Nanobody swaps on the helical face of a Brassica endo-beta-N-acetylglucosaminidase

The binder, a nanobody of 116 residues, covered a largely helical surface of the target, with loops along its edge. That surface was mixed: proline, methionine and leucine side chains offered nonpolar patches, while glutamates, aspartates, lysines and a histidine supplied charge and polarity between them. The target was mannosyl-glycoprotein endo-beta-N-acetylglucosaminidase from Brassica, possibly a single domain of it. Enzymes of this class cut N-linked glycans within their core. Structures and changes in binding alike were computed; none was measured.

Target sequence: MLATKESAQMYAERLAELVTSLGFDGWLINIENEIDKEQVPNLMEFVSHLTKVLHLSTPGSLVIWYDSVTVHGHLKWQDHLNENNKPFFDLCDGIFMNYTWKESYPKLSAEVAGDRKYDVYMGIDVFGRGSFGGGQWTVDTALDLLKRNNVSAAIFAPG

Starting binder sequence: QVQLVESGGGLVRTGGSLRLSCAASGSARVYRQFKWYRQAPGLQREWIATIFYYYGEAYASSVEGRFTGSRENEETVYLYLNNLEPEDTAVYYCEVYSSSNRVVYWGQGTQVTVSS

A model of the two together, with the target as the first chain:
Amino acid sequence: MLATKESAQMYAERLAELVTSLGFDGWLINIENEIDKEQVPNLMEFVSHLTKVLHLSTPGSLVIWYDSVTVHGHLKWQDHLNENNKPFFDLCDGIFMNYTWKESYPKLSAEVAGDRKYDVYMGIDVFGRGSFGGGQWTVDTALDLLKRNNVSAAIFAPG
Amino acid sequence: QVQLVESGGGLVRTGGSLRLSCAASGSARVYRQFKWYRQAPGLQREWIATIFYYYGEAYASSVEGRFTGSRENEETVYLYLNNLEPEDTAVYYCEVYSSSNRVVYWGQGTQVTVSS
Repeated sequence: MLATKESAQMYAERLAELVTSLGFDGWLINIENEIDKEQVPNLMEFVSHLTKVLHLSTPGSLVIWYDSVTVHGHLKWQDHLNENNKPFFDLCDGIFMNYTWKESYPKLSAEVAGDRKYDVYMGIDVFGRGSFGGGQWTVDTALDLLKRNNVSAAIFAPG
Repeated sequence: QVQLVESGGGLVRTGGSLRLSCAASGSARVYRQFKWYRQAPGLQREWIATIFYYYGEAYASSVEGRFTGSRENEETVYLYLNNLEPEDTAVYYCEVYSSSNRVVYWGQGTQVTVSS
């Protein structure tokens, strides 16, 4: 996917064609591996080009970045929006955080996102295992916190 | 409304250099990236570089090592063309994409002609 600069452009165009052909509403981009930092600009070009071509080919479509590899090429979940993942958020329609976020993270993410705070999706595990660790957080409590901090929620269902 | 103006094109001999600029106007918004494309006669428009606001640049293989992008400020970027060859002869365009409006904005282009 990132072997060459042309590959980034080509793969983005192929993925946009798949959305049109298969009737998808967009893509969630999840890169769960280390990347040489010299290749990060190619990944950014992929995200940027995919978002543009998908928007133009499929009205209402979305590209969402999953909090995974950072702008420094390290696989290191941030669980909130910060300088390490904002570069990817800036290039697409939103960012999706794993359900392992801490109580302060919705507010911190909203502050960084500014006008785009509802493009930040904080994951919630329906069964409370990840977000709550078997602890005190219920889905209601998590949703109330996200509502108070003006970010969006994404519900994890067991697979 | 965003307007883009490219400048800096011209006639240069093989091995020469030029600096292109792209200036955006009509919006107070910070653009996340500027892209450079070029189109030679009879060919399709070709992506050659992307300049990200905070995060560096990506280049097509055909120009990497010879072309360098940079950002002057929130509204202006440059593309430095070095070691130019006749195959680099084209109209050079800059592009921004507004994801909020879902609109692509292009400049009118600037001609680069590389003579032997």

Residues are numbered sequentially along each chain shown, not by an antibody scheme. In the starting model, CDR1 placed binder K35 beside target E45 and S48, and R32 against D90. CDR2 laid F52 over P41, M44, E45 and L91, with T50 hydrogen-bonded to E45. CDR3 brought E95, Y97, R102 and V104 to the stretch from K52 to S61. Framework residues W47, S61 and E64 held the other end, around K5, E6 and Q9. Each trial altered the incumbent, the best design so far, and a variant replaced it only if predicted to bind better.

Trial 1. F52Y + Y55R + R102N changed two CDR2 residues and one in CDR3. F52 had packed on target P41, M44, E45 and L91, and Y55 on M44 and P87. R102 had packed on H55 and G60, with side-chain hydrogen bonds to H55 and the backbone of S61. In this binder, the three swaps together were predicted to reduce binding greatly, and the incumbent stayed. The model gave no reliable placement for the new side chains, so their contacts cannot explain the loss, nor can it be assigned to any one swap.

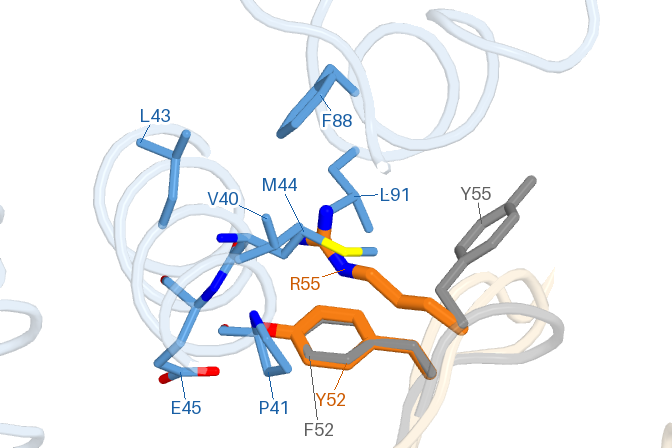
Close-up of F52Y and Y55R, the variant laid onto the earlier design's pose, with old side chains gray, new ones orange and target residues, including P41, M44, E45 and L91, blue. The close-ups each come from a single predicted structure, whose polar contacts are dashed; the description keeps to bonds found in a majority of the models.

Trial 2. F52K put a lysine at the CDR2 position where phenylalanine had packed on target P41, M44, E45 and L91. Here F52K was examined alone. Binding to the target was predicted to be greatly diminished by it, and the incumbent was kept. No dependable pose came with the variant. A likely reason is that a charged chain suits the nonpolar P41, M44 and L91 poorly, even with the acidic E45 nearby.

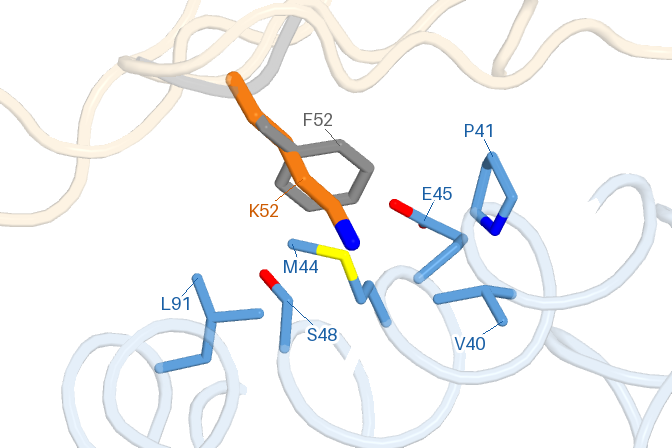
Close-up of F52K, the variant laid onto the earlier design's pose, with target residues P41, M44, E45 and L91.

Trial 3. Y97F removed only a hydroxyl group, in CDR3. Y97 had packed on target K52 and H55 and hydrogen-bonded to H55. Y97F on the target: probable impairment, and a large one, so the swap was not carried forward. F97 still packed on K52 and H55, and reached L56 as well, but its hydrogen bond to H55 was gone, as was the one from R102 to H55. The lost polar contacts probably contributed, though the predicted drop looks large for so small a change.

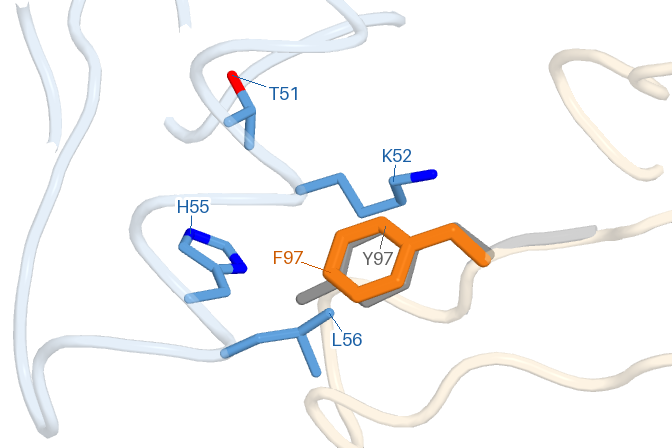
Close-up of Y97F, with target residues K52, H55 and L56.

Trial 4. A58L + E95Q + R102F altered CDR2 once and CDR3 twice. A58 had packed on target P41, E95 had formed a salt bridge with K52, and R102 had made its contacts with H55, G60 and S61. In this binder, the combination was predicted to reduce binding greatly; the incumbent stood. The whole binder settled into a different pose, in which L58 lay only near the edge of Y121 and S152, Q95 hydrogen-bonded to the backbone of D115, and F102 packed on D90 and L91. Losing the charge pairing with K52 may have helped to unseat the original pose, but the three swaps were not separated.

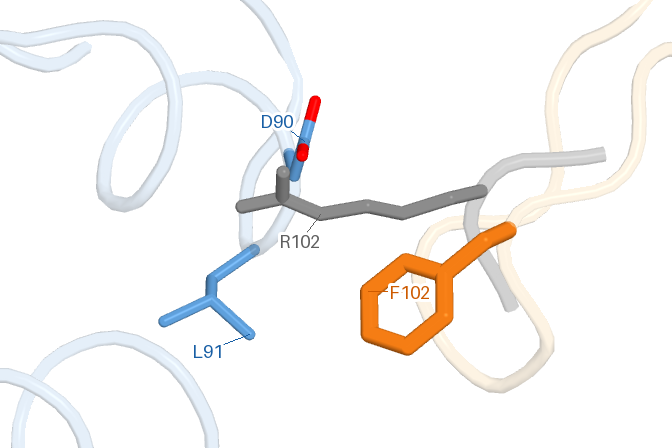
Close-up of R102F, the old binder laid onto the new pose, with target residues D90 and L91.

Trial 5. Y97S replaced the CDR3 tyrosine, which had packed on target K52 and H55 and hydrogen-bonded to H55, with a much smaller polar residue. Here Y97S was examined alone. Binding to the target was predicted to be greatly diminished by it, and Y97 was retained. The variant had no reliable pose from which to read contacts. Serine keeps a hydroxyl but lacks the ring, so the loss of aromatic bulk is the likely cause.

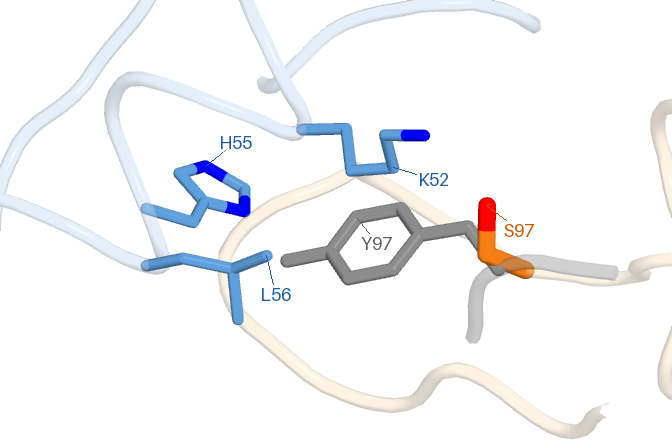
Close-up of Y97S, the variant laid onto the earlier design's pose, with target residues K52, H55 and L56.

Trial 6. A58D + Y59I + V104T touched CDR2 twice and CDR3 once. A58 had packed on target P41, Y59 had made only slight contact with K5, and V104 had packed on K52 and L56. A58D + Y59I + V104T on the target: probable impairment, again large, and none of the three was adopted. The new side chains could not be placed with confidence. The contacts therefore leave the result unexplained, and no single swap can be blamed.

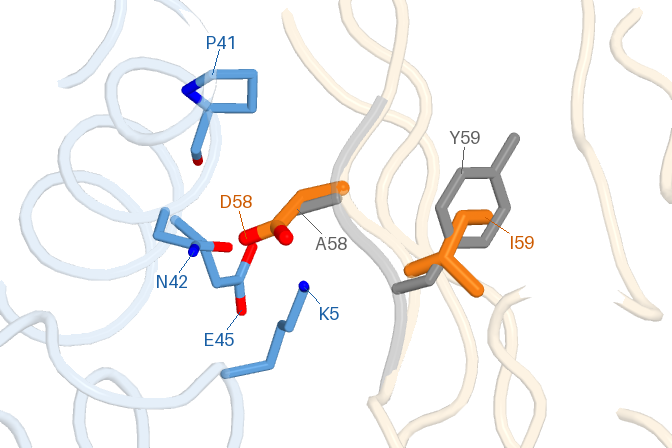
Close-up of A58D and Y59I, the variant laid onto the earlier design's pose, with target residues K5, P41 and E45.

Trial 7. S99I exchanged a small polar CDR3 residue for a larger nonpolar one. S99 had only grazed target H55. In this binder, S99I was predicted to boost binding, and the variant became the incumbent. I99 packed on L91 and C92. Elsewhere, R29 in CDR1 gained a salt bridge with D115, and R102 gained one with D93. The likely reason is that isoleucine filled nonpolar space beside L91 that serine had left unused; the two new charge pairs may also have helped.

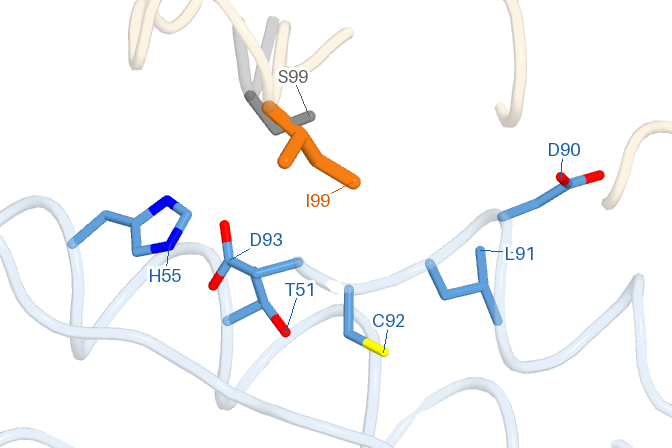
Close-up of S99I, with target residues H55, L91, C92 and D93.

Trial 8. Y54N was made in CDR2 on the S99I background. In that incumbent, Y54 had scarcely met target K86 and D90. Here Y54N was examined alone. Binding to the target was predicted to be essentially unaffected by it, and the incumbent kept its tyrosine. N54 held no steady contact with the target. Since the tyrosine had contributed little contact in this pose, there was probably little to lose.

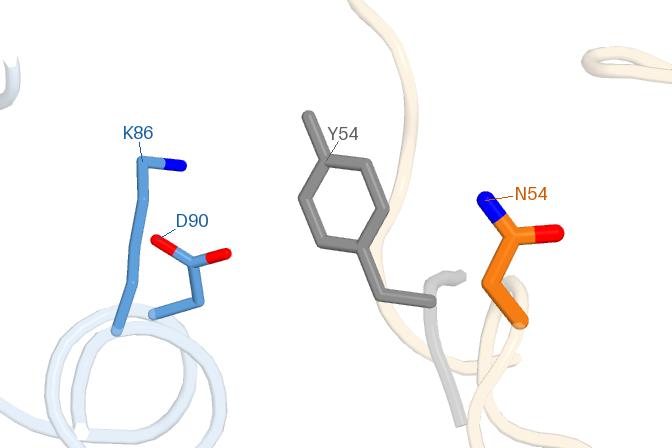
Close-up of Y54N, with target residues K86 and D90.

Trial 9. T50I replaced a CDR2 threonine that had hydrogen-bonded to target E45. T50I on the target: probable impairment, plain but not among the largest, so threonine was retained. I50 packed on E45 without a hydrogen bond. The likely reason is a mismatch: a purely nonpolar side chain cannot satisfy a charged glutamate as a hydroxyl can.

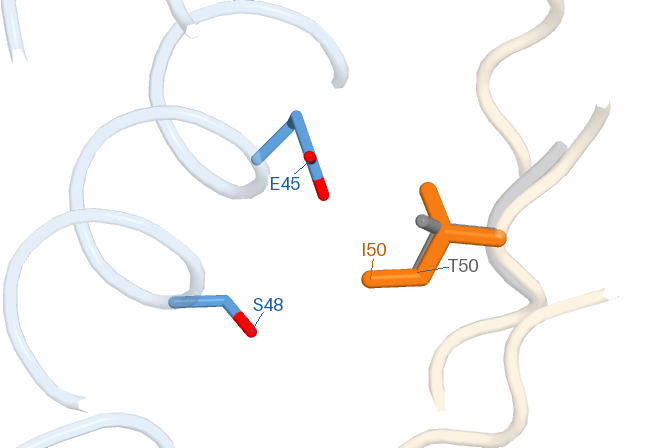
Close-up of T50I, with target residues E45 and S48.

Trial 10. R29K + R102I + V104F changed CDR1 once and CDR3 twice. R29 had paired with target D115. R102 had paired with D93, hydrogen-bonded to H55 and the backbone of S61, and packed on H55 and G60. V104 had packed on K52 and L56. In this binder, the trio was predicted to reduce binding greatly, leaving the incumbent in place. K29 found no steady partner and I102 kept only its packing on H55, while F104 packed on the same two residues as before. The loss of charged and polar contacts is a plausible cause, without showing which swap did the harm.

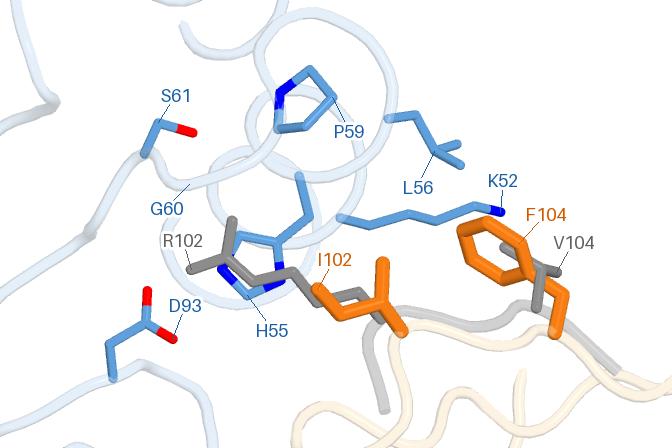
Close-up of R102I and V104F, with target residues K52, H55, L56, S61 and D93.

Trial 11. F52Y added a single hydroxyl to the CDR2 phenylalanine, which had packed on target P41, M44, E45 and L91. Here F52Y was examined on its own. Binding to the target was predicted to be diminished by it, plainly though not drastically, and F52 remained. Y52 hydrogen-bonded to E45 and to the backbones of P41 and E45, and still packed on M44 and L91. Around it, K35 lost its hydrogen bond to S48, A58 moved from P41 to K5, and V104 left K52, while Y54 came to pack on K86. The new hydrogen bonds probably did not repay the disturbed neighbouring contacts.

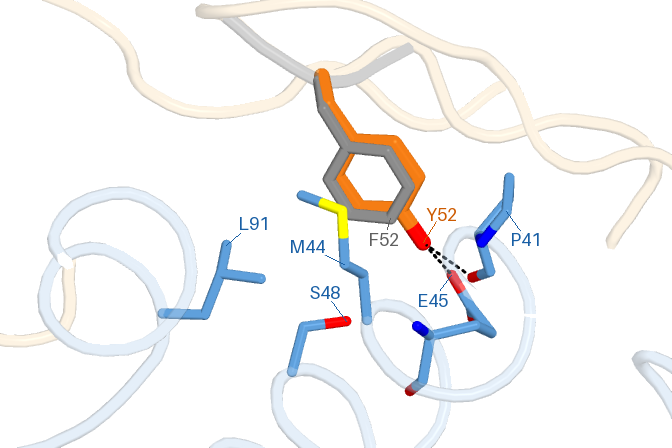
Close-up of F52Y, with target residues P41, M44, E45, S48 and L91.

Trial 12. Y55V trimmed a CDR2 tyrosine that, in the incumbent, had packed on target V40, P41, M44 and V71. Y55V on the target: probable wash, and the incumbent was left unchanged. V55 made no steady contact. The listed packing had looked substantial, so the contacts alone do not explain why its loss cost so little; perhaps it added little net binding.

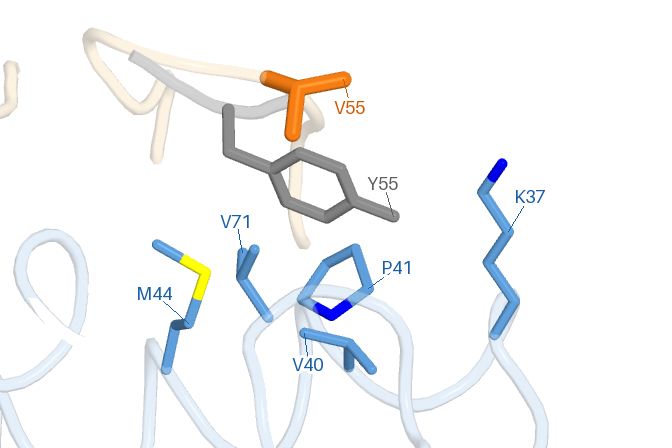
Close-up of Y55V, with target residues V40, P41, M44 and V71.

Trial 13. Y59D + I99W + R102Q altered CDR2 once and CDR3 twice. Y59 had barely met target K5, I99 had packed on L91 and C92, and R102 had combined its salt bridge to D93 with contacts at H55, G60 and S61. In this binder, the three together were predicted to reduce binding greatly, and none was kept. W99 packed on T51, H55, L91 and C92, but Q102 retained only H55 and D59 had no steady contact. R29 also lost D115, and S61 in the framework lost both its hydrogen bonds to E6. Wider packing by tryptophan evidently did not offset these losses in the model, though the swaps remain unseparated.

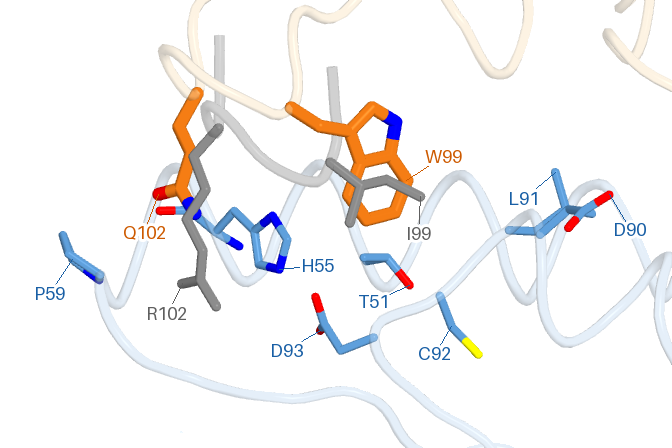
Close-up of I99W and R102Q, with target residues T51, H55, L91, C92 and D93.

Trial 14. R32S + Y55H + Y97F changed one residue in each CDR. R32 had sat near the like-charged target R116, Y55 had packed on V40, P41, M44 and V71, and Y97 had packed on K52 and H55 with a hydrogen bond to H55. Here the three swaps were examined together. Binding to the target was predicted to be diminished by them, by a plain margin, and the incumbent held. S32 made no steady contact, H55 of the binder packed on M44 and V71, and F97 packed on T51, K52 and the target's own H55. The Y97 hydrogen bond disappeared, as did the salt bridges from R29 to D115 and R102 to D93. Those polar losses probably mattered, but the share of each swap is unknown.

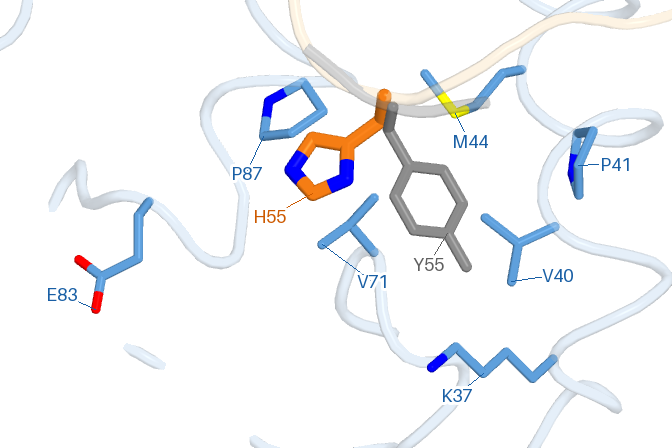
Close-up of Y55H, with target residues V40, P41, M44 and V71.

Trial 15. Y55F removed the hydroxyl from the CDR2 tyrosine that had packed on target V40, P41, M44 and V71. Y55F on the target: probable wash, so the incumbent was not replaced. F55 packed on V71 alone, and R29 lost its salt bridge with D115. Neither change carried a clear predicted cost, which suggests that this charge pair was not decisive by itself.

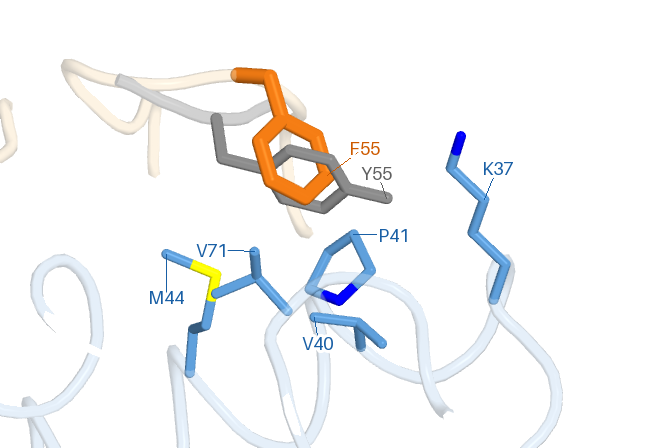
Close-up of Y55F, with target residues V40, P41, M44 and V71.

Trial 16. Y55H placed a smaller, more polar ring at the same CDR2 position, where tyrosine had packed on target V40, P41, M44 and V71. In this binder, Y55H was predicted not to alter binding appreciably, and it was not carried forward. The new histidine packed on M44 and V71. With valine and phenylalanine also neutral here, the position appeared tolerant of size and polarity. It follows that Y55H was probably not the main source of the loss in trial 14.

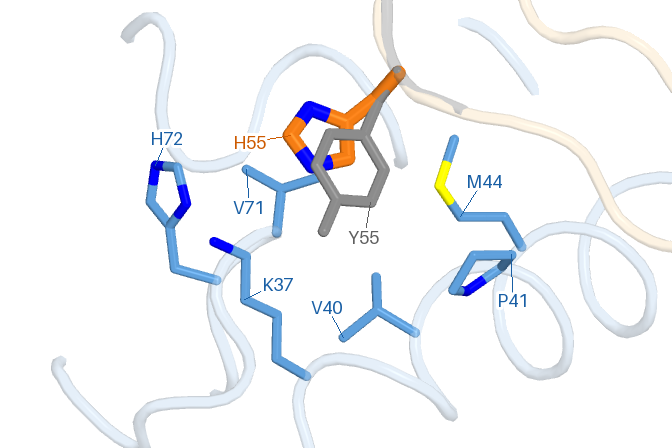
Close-up of Y55H, with target residues V40, P41, M44 and V71.

Trial 17. Q33P + G56L + V104E changed one residue in each CDR. Q33 had hydrogen-bonded to target S48 and packed on L91, G56 had made no steady contact, and V104 had packed on K52 and L56. Here the three swaps were examined together. Binding to the target was predicted to be enhanced by them, and the variant became the incumbent. P33 kept its packing on L91 without the hydrogen bond, L56 of the binder packed on P41 and M44, and E104 kept its packing while adding a salt bridge with K52. Y55 no longer packed on M44. New nonpolar contact and an opposite charge beside K52 are the likely gains, but no swap was tested alone.

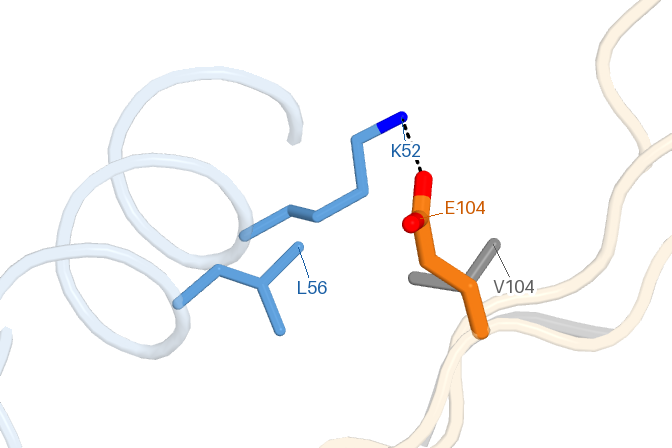
Close-up of V104E, with target residues K52 and L56.

The overall best design was therefore the one from trial 17, carrying S99I + Q33P + G56L + V104E. It was predicted to bind far better than the start, with a confidently modelled interface.

Final binder sequence: QVQLVESGGGLVRTGGSLRLSCAASGSARVYRPFKWYRQAPGLQREWIATIFYYYLEAYASSVEGRFTGSRENEETVYLYLNNLEPEDTAVYYCEVYSISNRVEYWGQGTQVTVSS

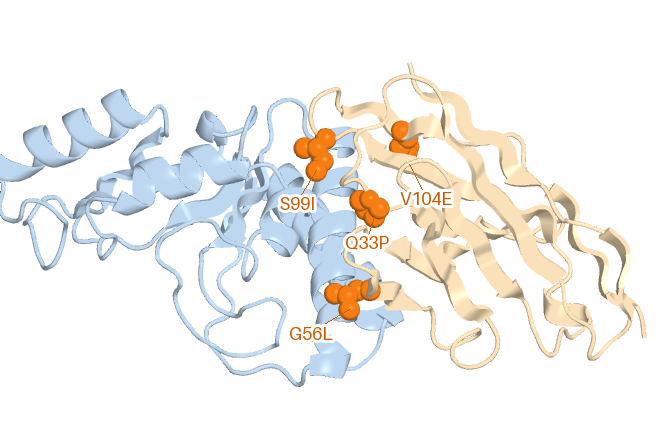
The whole final complex, target pale blue and binder pale orange, with the side chains that differ from the start as orange spheres.

What this target wants from a binder, as far as the predictions show, is nonpolar packing set among well-matched polar contacts. They favor phenylalanine at binder position 52, over P41, M44 and L91: tyrosine was worse and lysine far worse. At 97 they favor tyrosine, whose ring and hydroxyl both appeared to count beside K52 and H55. Threonine at 50 suits E45 better than isoleucine does. Isoleucine at 99 improved on serine by packing on L91 and C92; tryptophan there was seen only within a losing trio.

Other lessons are less certain. Acids at 95 and 104 both paired with K52 in the final model, but glutamate at 104 was tested only alongside proline at 33 and leucine at 56. Arginine at 102 is the cautious choice, facing D93 and S61, since asparagine, phenylalanine, isoleucine and glutamine all appeared in losing combinations, never alone. Alanine at 58 is likewise prudent. Position 55 tolerated valine, phenylalanine and histidine, leaving room for variation. Asparagine at 54 was neutral too, but that was before the final swaps, after which Y54 contacted K86, P87 and D90. The predictions advise against placing a lysine over the P41, M44 and L91 patch, removing the hydroxyls that face E45 and H55, or trading away several polar contacts at once for extra bulk.